# Swapping side chains on a minibinder for a dienelactone hydrolase family protein

The target, from Changpingibacter yushuensis: MAEIVFFHHARGLTDGVKAFAQTLRDAGNVVHTPDLFDGLTFESIDDGVRHIHSLGTKVFAERSEAAISAFPSRVVYGGASFGVHAATTQILRHTGALGAFFLYEVPLPSWWGVEWPLNVPVQAHQAEFDPWRQPEVEAHFAETVPGSELYLYPASGHLFLDSDSADFDLEAAQLATQRILSFVAGLPNV

The starting binder, 66 residues long: NKNERRAEILKVMLEIQESFLEDLFDDMIESASDDEEREEMKEKRKEILEKFREYIERQVEKRKKK

The site combines a hydrophobic patch (Phe60, Phe82, Ala86), exposed tryptophans (Trp111, Trp112, Trp132) and polar residues such as Asp46, His85 and Arg93. The binder meets it with two helices. All structures and binding effects here are computed, not measured.

Swaps are always in the binder. Each mutant is made from, and compared with, the incumbent: the leading design at that point.

## Arg5→Glu/Ser19→Gly

Problem: What do a charge reversal and a glycine do in helix 1?

Solution: The prediction is essentially unchanged, so the incumbent stays. Glu5 trades a salt bridge with the target's Asp46 for a like-charge encounter, while Gly19 hydrogen-bonds to the target's Thr57 through its backbone. Neither original side chain seems essential.

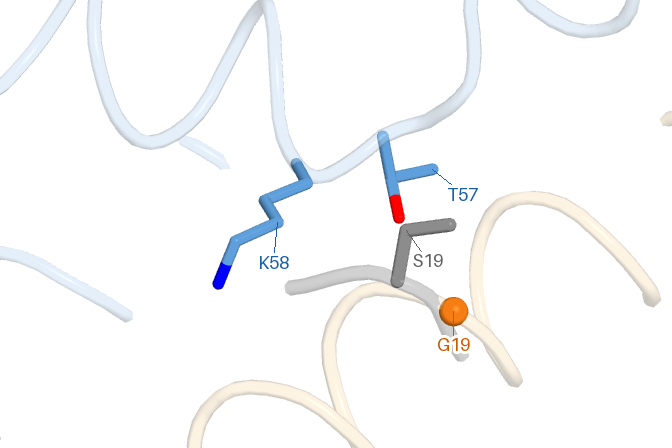
Ser19→Gly beside Thr57 and Lys58, with the old side chain gray, the new one orange and target residues blue. Here and below, any dashes link polar atoms that lie close in one sampled model; the text goes by what most predictions agree on, which may be fewer bonds.

## Phe20→Met/Phe52→Ile/Tyr55→Val

Problem: What happens when three aromatics across both helices become aliphatic?

Solution: The predicted effect is strongly negative. Met20 gains the target's Phe82 but loses Phe60, Ala61 and Trp112. The binder's Ile52 leaves the target's Trp111, and Val55 gives up Gln134 and Val137. Broad rings probably cover these surfaces better, though the swaps cannot be separated.

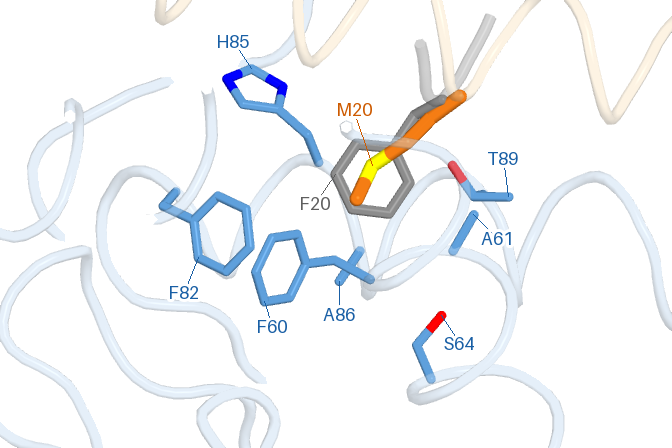
Phe20→Met among the target's Phe60, Phe82, His85 and Ala86.

## Phe20→Leu/Asp26→Met

Problem: How do leucine and methionine fare in helix 1?

Solution: This mutant comes out behind in the prediction. Leu20 keeps only the target's Ala61 and His85, losing Phe60, Ala86 and Trp112. Position 26 is hardly engaged either way, so an underfilled hydrophobic patch is the likelier cause.

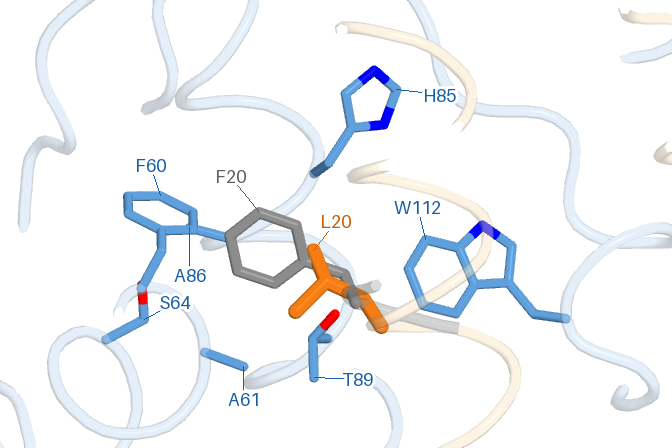
Phe20→Leu near the target's Phe60, Ala61, His85 and Trp112.

## Arg5→Leu/Ile9→His/Leu24→Pro

Problem: What follows from swaps at both ends of helix 1?

Solution: The combination is computed to be highly unfavorable. Leu5 cannot form a salt bridge with the target's Asp46; His9 hydrogen-bonds there but loses Val49. Pro24 drops the target's Leu92 and, lacking a backbone NH, may also strain the helix.

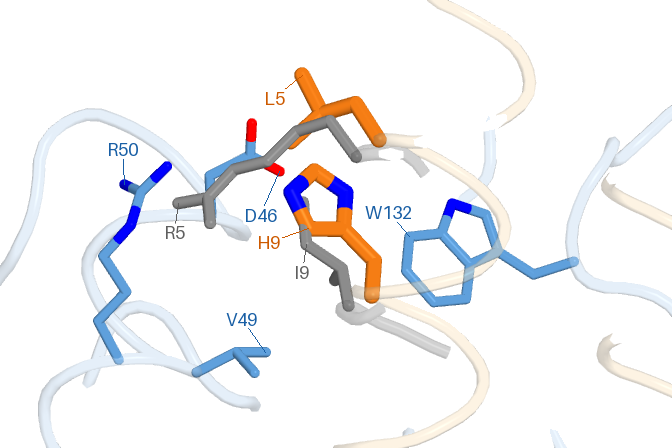
Ile9→His and Arg5→Leu beside the target's Asp46, Val49, Arg50 and Trp132.

## Gln17→Trp/Asp27→Lys

Problem: What do a large ring and a positive charge bring to helix 1?

Solution: The predicted effect is negative. Trp17 reaches the target's Leu108 and Trp112 but forfeits the hydrogen bond to His85. Lys27 faces the target's Arg93, replacing a salt bridge with repulsion that plausibly outweighs the added packing.

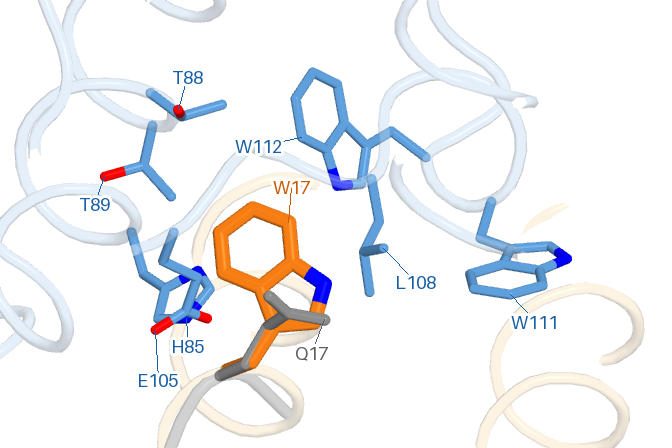
Gln17→Trp near the target's His85, Leu108 and Trp112.

## Glu15→Val/Ile16→Arg/Phe20→Leu/Tyr55→Phe

Problem: How does the binder respond to three mid-helix swaps and a lost hydroxyl?

Solution: It falls far behind in the prediction, and its placement is too uncertain to read contacts from. Ile16 previously lay against the target's Ile52, Thr57 and Phe82. Burying a charge there could be costly, as could shrinking Phe20.

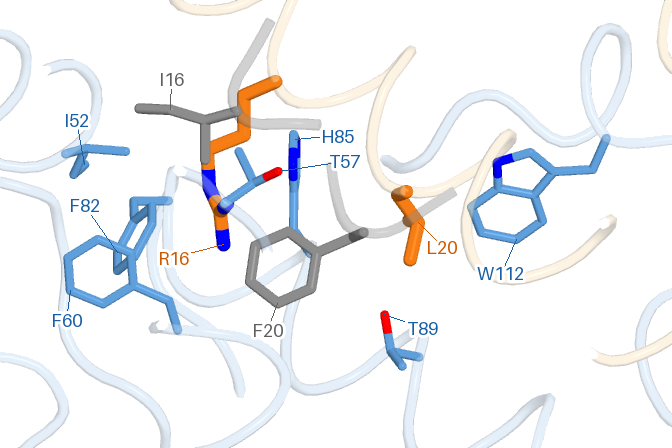
Phe20→Leu and Ile16→Arg with the target's Ile52, Thr57, Phe60 and Phe82.

## Leu21→Phe/Phe52→Ala/Tyr55→Gly/Arg63→Gly

Problem: What if helix 1 gains a ring while helix 2 is pared down?

Solution: The trade is computed to be unfavorable. Phe21 adds the target's Trp111, which Ala52 still touches. However, the glycines abandon Tyr55's contacts and Arg63's hydrogen bond to the backbone of the target's Arg133, and may loosen helix 2.

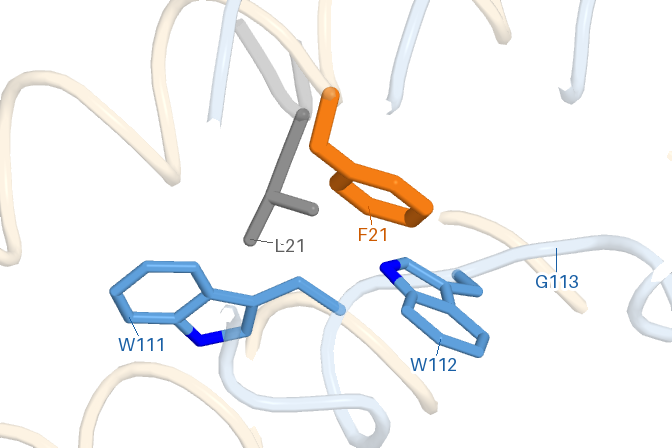
Leu21→Phe beside the target's Trp111 and Trp112.

## Arg5→Glu/Arg63→Lys

Problem: How much do the arginines near the binder's ends matter?

Solution: The prediction is a draw, and the incumbent remains. Glu5 disengages, again suggesting that its predecessor's salt bridge is dispensable. Lys63 can still donate a hydrogen bond, which moves from the backbone of the target's Arg133 to that of Pro131.

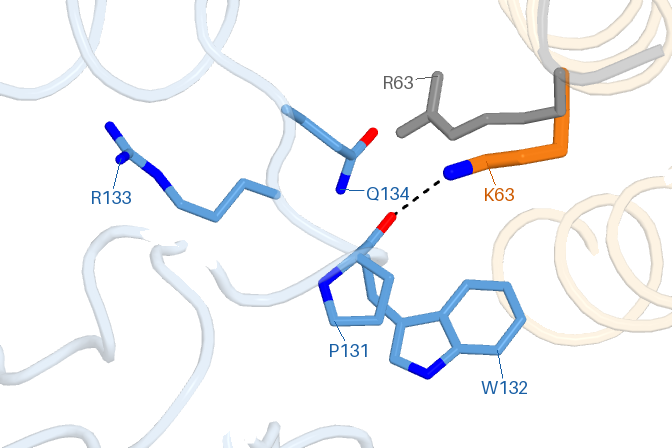
Arg63→Lys along the target's loop from Pro131 to Gln134.

## Leu14→Ser/Phe20→Ile/Asp27→Glu/Ile48→Val

Problem: What comes of three smaller side chains and a longer acid?

Solution: The mutant comes out behind in the prediction. Glu27 and Val48 preserve contact with the target's Arg93 and Trp111, and position 14 had little to lose. Ile20 retains only the target's Trp112, making the missing ring the main suspect.

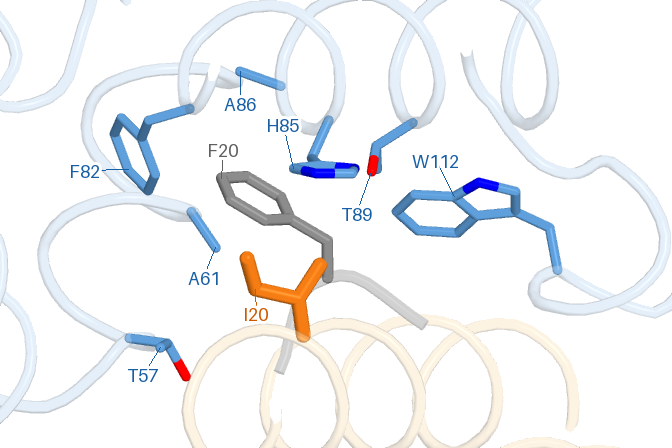
Phe20→Ile with the target's Phe82, His85, Ala86 and Trp112.

## Gln17→Val/Asp26→Glu/Tyr55→Leu/Arg58→Leu

Problem: How does a more hydrophobic face on both helices perform?

Solution: The predicted effect is negative. Val17 touches the target's Trp111 and Glu26 pairs with its Lys58. But the binder loses hydrogen bonds from position 17 to His85 and from 55 to Gln134, plus position 58's salt bridge to Glu136. Those polar partners may be poorly served by aliphatic groups.

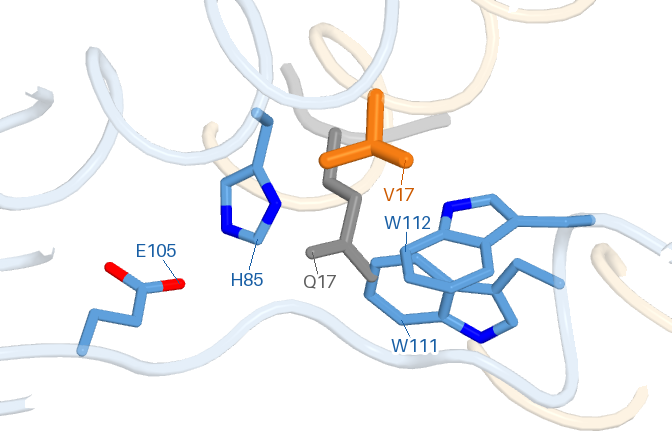
Gln17→Val near the target's His85 and Trp111.

## Met13→Val/Gln17→Thr/Phe25→Tyr/Tyr55→Leu

Problem: What results from three shorter side chains and a new tyrosine?

Solution: The set is computed to be unfavorable. Thr17 keeps the hydrogen bond to the target's His85, and Tyr25 makes one to the Trp112 backbone. Val13 loses the target's Val49 and Leu55 loses Gln134 and Val137, so reduced reach may be responsible.

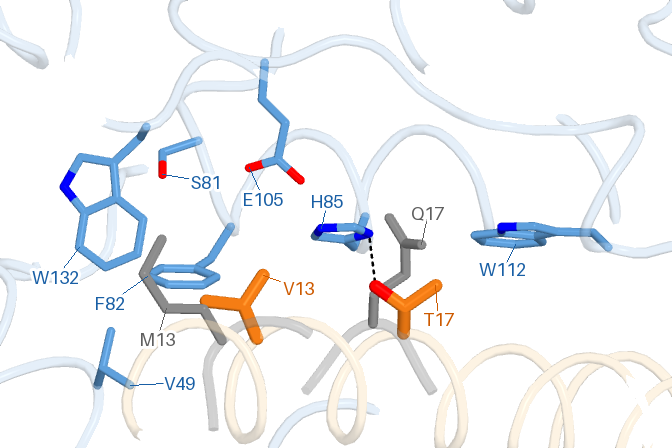
Gln17→Thr and Met13→Val near the target's Val49, Phe82, His85 and Trp112.

## Glu15→Asn/Ile16→Gln/Asp26→Asn

Problem: What do three amides do to helix 1?

Solution: They put it behind in the prediction. Positions 15 and 26 remain peripheral. Gln16 hydrogen-bonds to the backbone of the target's Thr57 but loses its Ile52; a polar group probably suits this greasy spot less well.

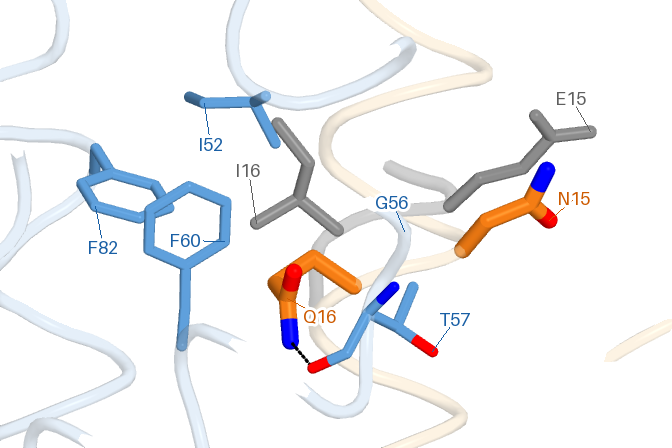
Ile16→Gln and Glu15→Asn near the target's Ile52, Thr57 and Phe82.

## Leu14→Phe/Glu15→Asp

Problem: What happens when one helix 1 residue grows and its neighbor shrinks?

Solution: The predicted effect is negative. Phe14 only grazes the target's Gln134, as leucine did, and Asp15 gives up a faint touch on Thr57. These contacts do not explain the result.

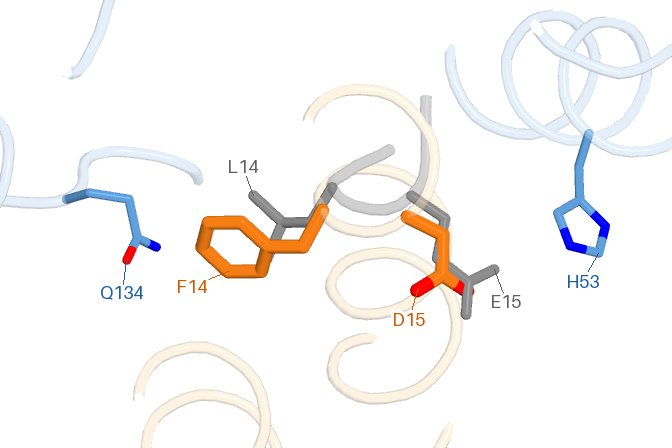
Leu14→Phe and Glu15→Asp with the target's His53 and Gln134.

## Gln17→Pro/Leu24→Tyr

Problem: How does helix 1 take a proline and a tyrosine?

Solution: This mutant comes out ahead in the prediction and becomes the incumbent. Tyr24 keeps the target's Leu92 and exchanges Arg93 for Trp112, while Pro17 rests against His85 without a hydrogen bond. The new aromatic contact may drive the gain, but neither swap is tested alone.

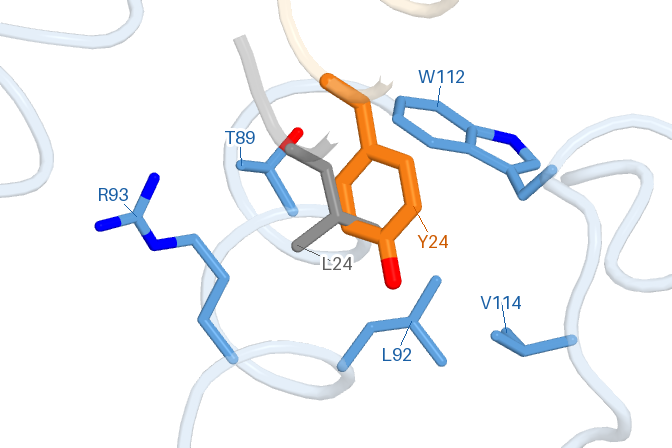
Leu24→Tyr among the target's Leu92, Arg93 and Trp112.

## Glu15→Leu/Pro17→Thr/Ser19→Gly

Problem: What comes of reworking the middle of helix 1?

Solution: The predicted effect is positive, and all three swaps carry forward. Thr17 restores the hydrogen bond to the target's His85 and touches Trp111; removing proline may also steady the helix. Leu15 makes only glancing contact, and Gly19 surrenders its hydrogen bonds to the target's Thr57. Threonine looks the likeliest contributor, although it also appeared in an earlier losing mutant.

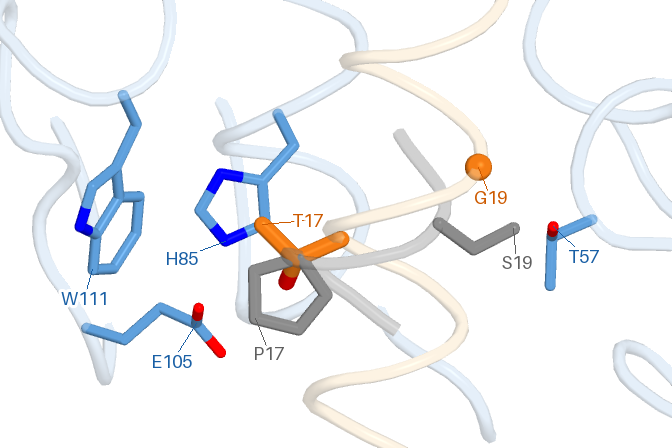
Pro17→Thr and Ser19→Gly near the target's Thr57, His85 and Trp111.

## Leu15→Val/Asp23→Asn/Ile48→Val

Problem: What do two valines and a neutralized acid change?

Solution: The result is computed to be unfavorable. The valines replace residues that only skim the target. Asn23 escapes the like charge of the target's Glu62 but loses the salt bridge to Arg93, probably the greater cost.

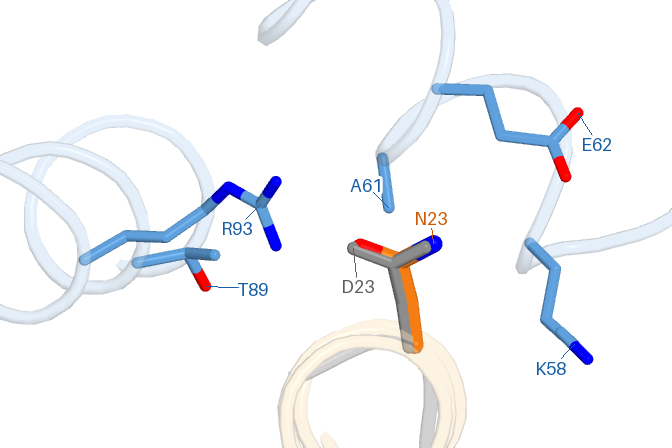
Asp23→Asn near the target's Lys58, Ala61, Glu62 and Arg93.

## Leu21→Ile/Ser31→Glu/Phe52→Leu/Lys62→Glu

Problem: How do two hydrophobic exchanges and two new acids fare?

Solution: They come out ahead in the prediction, giving a new incumbent. Ile21 still meets the target's Trp111 and Trp112, and Leu52 keeps Trp111. The binder's Glu31 brushes the target's Arg93, while its Glu62 has no stable partner. Asp23 now pairs with the target's Lys58 in place of Asp26. These modest shifts leave the cause unclear.

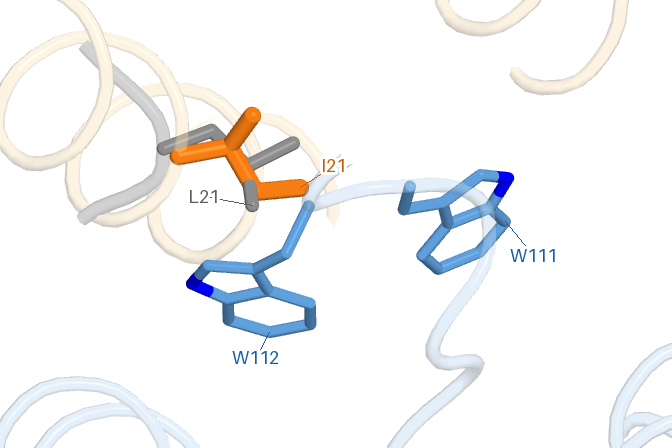
Leu21→Ile beside the target's Trp111 and Trp112.

## Lys2→Arg/Arg6→Leu/Val12→Leu

Problem: What do three swaps early in helix 1 accomplish?

Solution: The predicted effect is neutral, so they are not kept. Arg2 stays unengaged, Leu6 adds packing against the target's Trp132, and Leu12 reaches Arg50. More contact here brings no evident benefit.

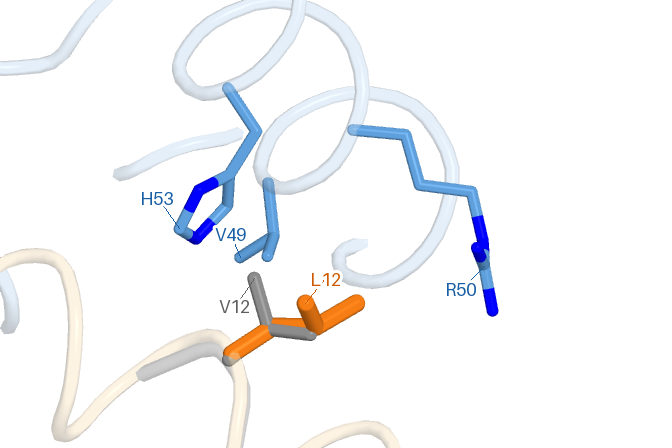
Val12→Leu near the target's Val49, Arg50 and His53.

## The resulting binder

The best design is the last incumbent, carrying Glu15→Leu/Gln17→Thr/Ser19→Gly/Leu21→Ile/Leu24→Tyr/Ser31→Glu/Phe52→Leu/Lys62→Glu. It finishes far ahead of the start in the prediction, with a confidently modelled interface.

Its sequence: NKNERRAEILKVMLLITEGFIEDYFDDMIEEASDDEEREEMKEKRKEILEKLREYIERQVEERKKK

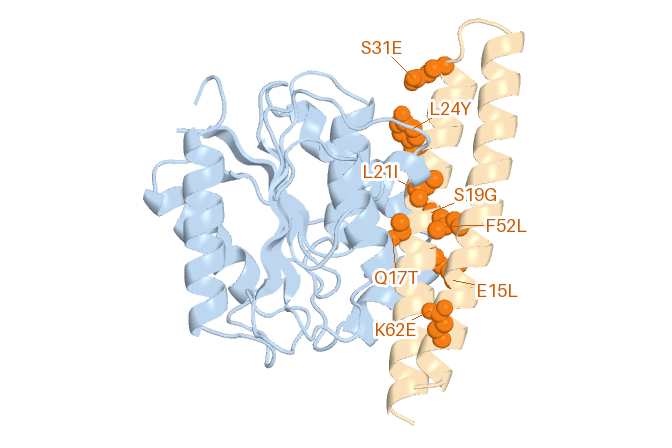
The final complex, with the target pale blue, the binder pale orange and side chains that differ from the start as orange spheres.

## What this target wants

The predictions favor a hydrophobic center: binder Phe20 against the target's Phe60, Phe82 and Ala86, with nonpolar Ile16 alongside. Binder positions 21, 25, 48 and 52 cover the target's Trp111 and Trp112 with hydrophobic side chains, and Tyr24 spans Leu92 and Trp112. Binder Ile9, Leu10 and Met13 cover the target's Trp132.

Around that center, they favor matched polar groups: binder Thr17 at the target's His85, acids at 23 and 27 facing Lys58 and Arg93, and Tyr55 reaching Gln134. Binder positions 5 and 19 appear forgiving.

Since swaps came in groups, the cautions are inferences: avoid replacing the rings of Phe20 or Tyr55, making position 16 polar, neutralizing Asp23, or pointing a positive charge at the target's Arg93.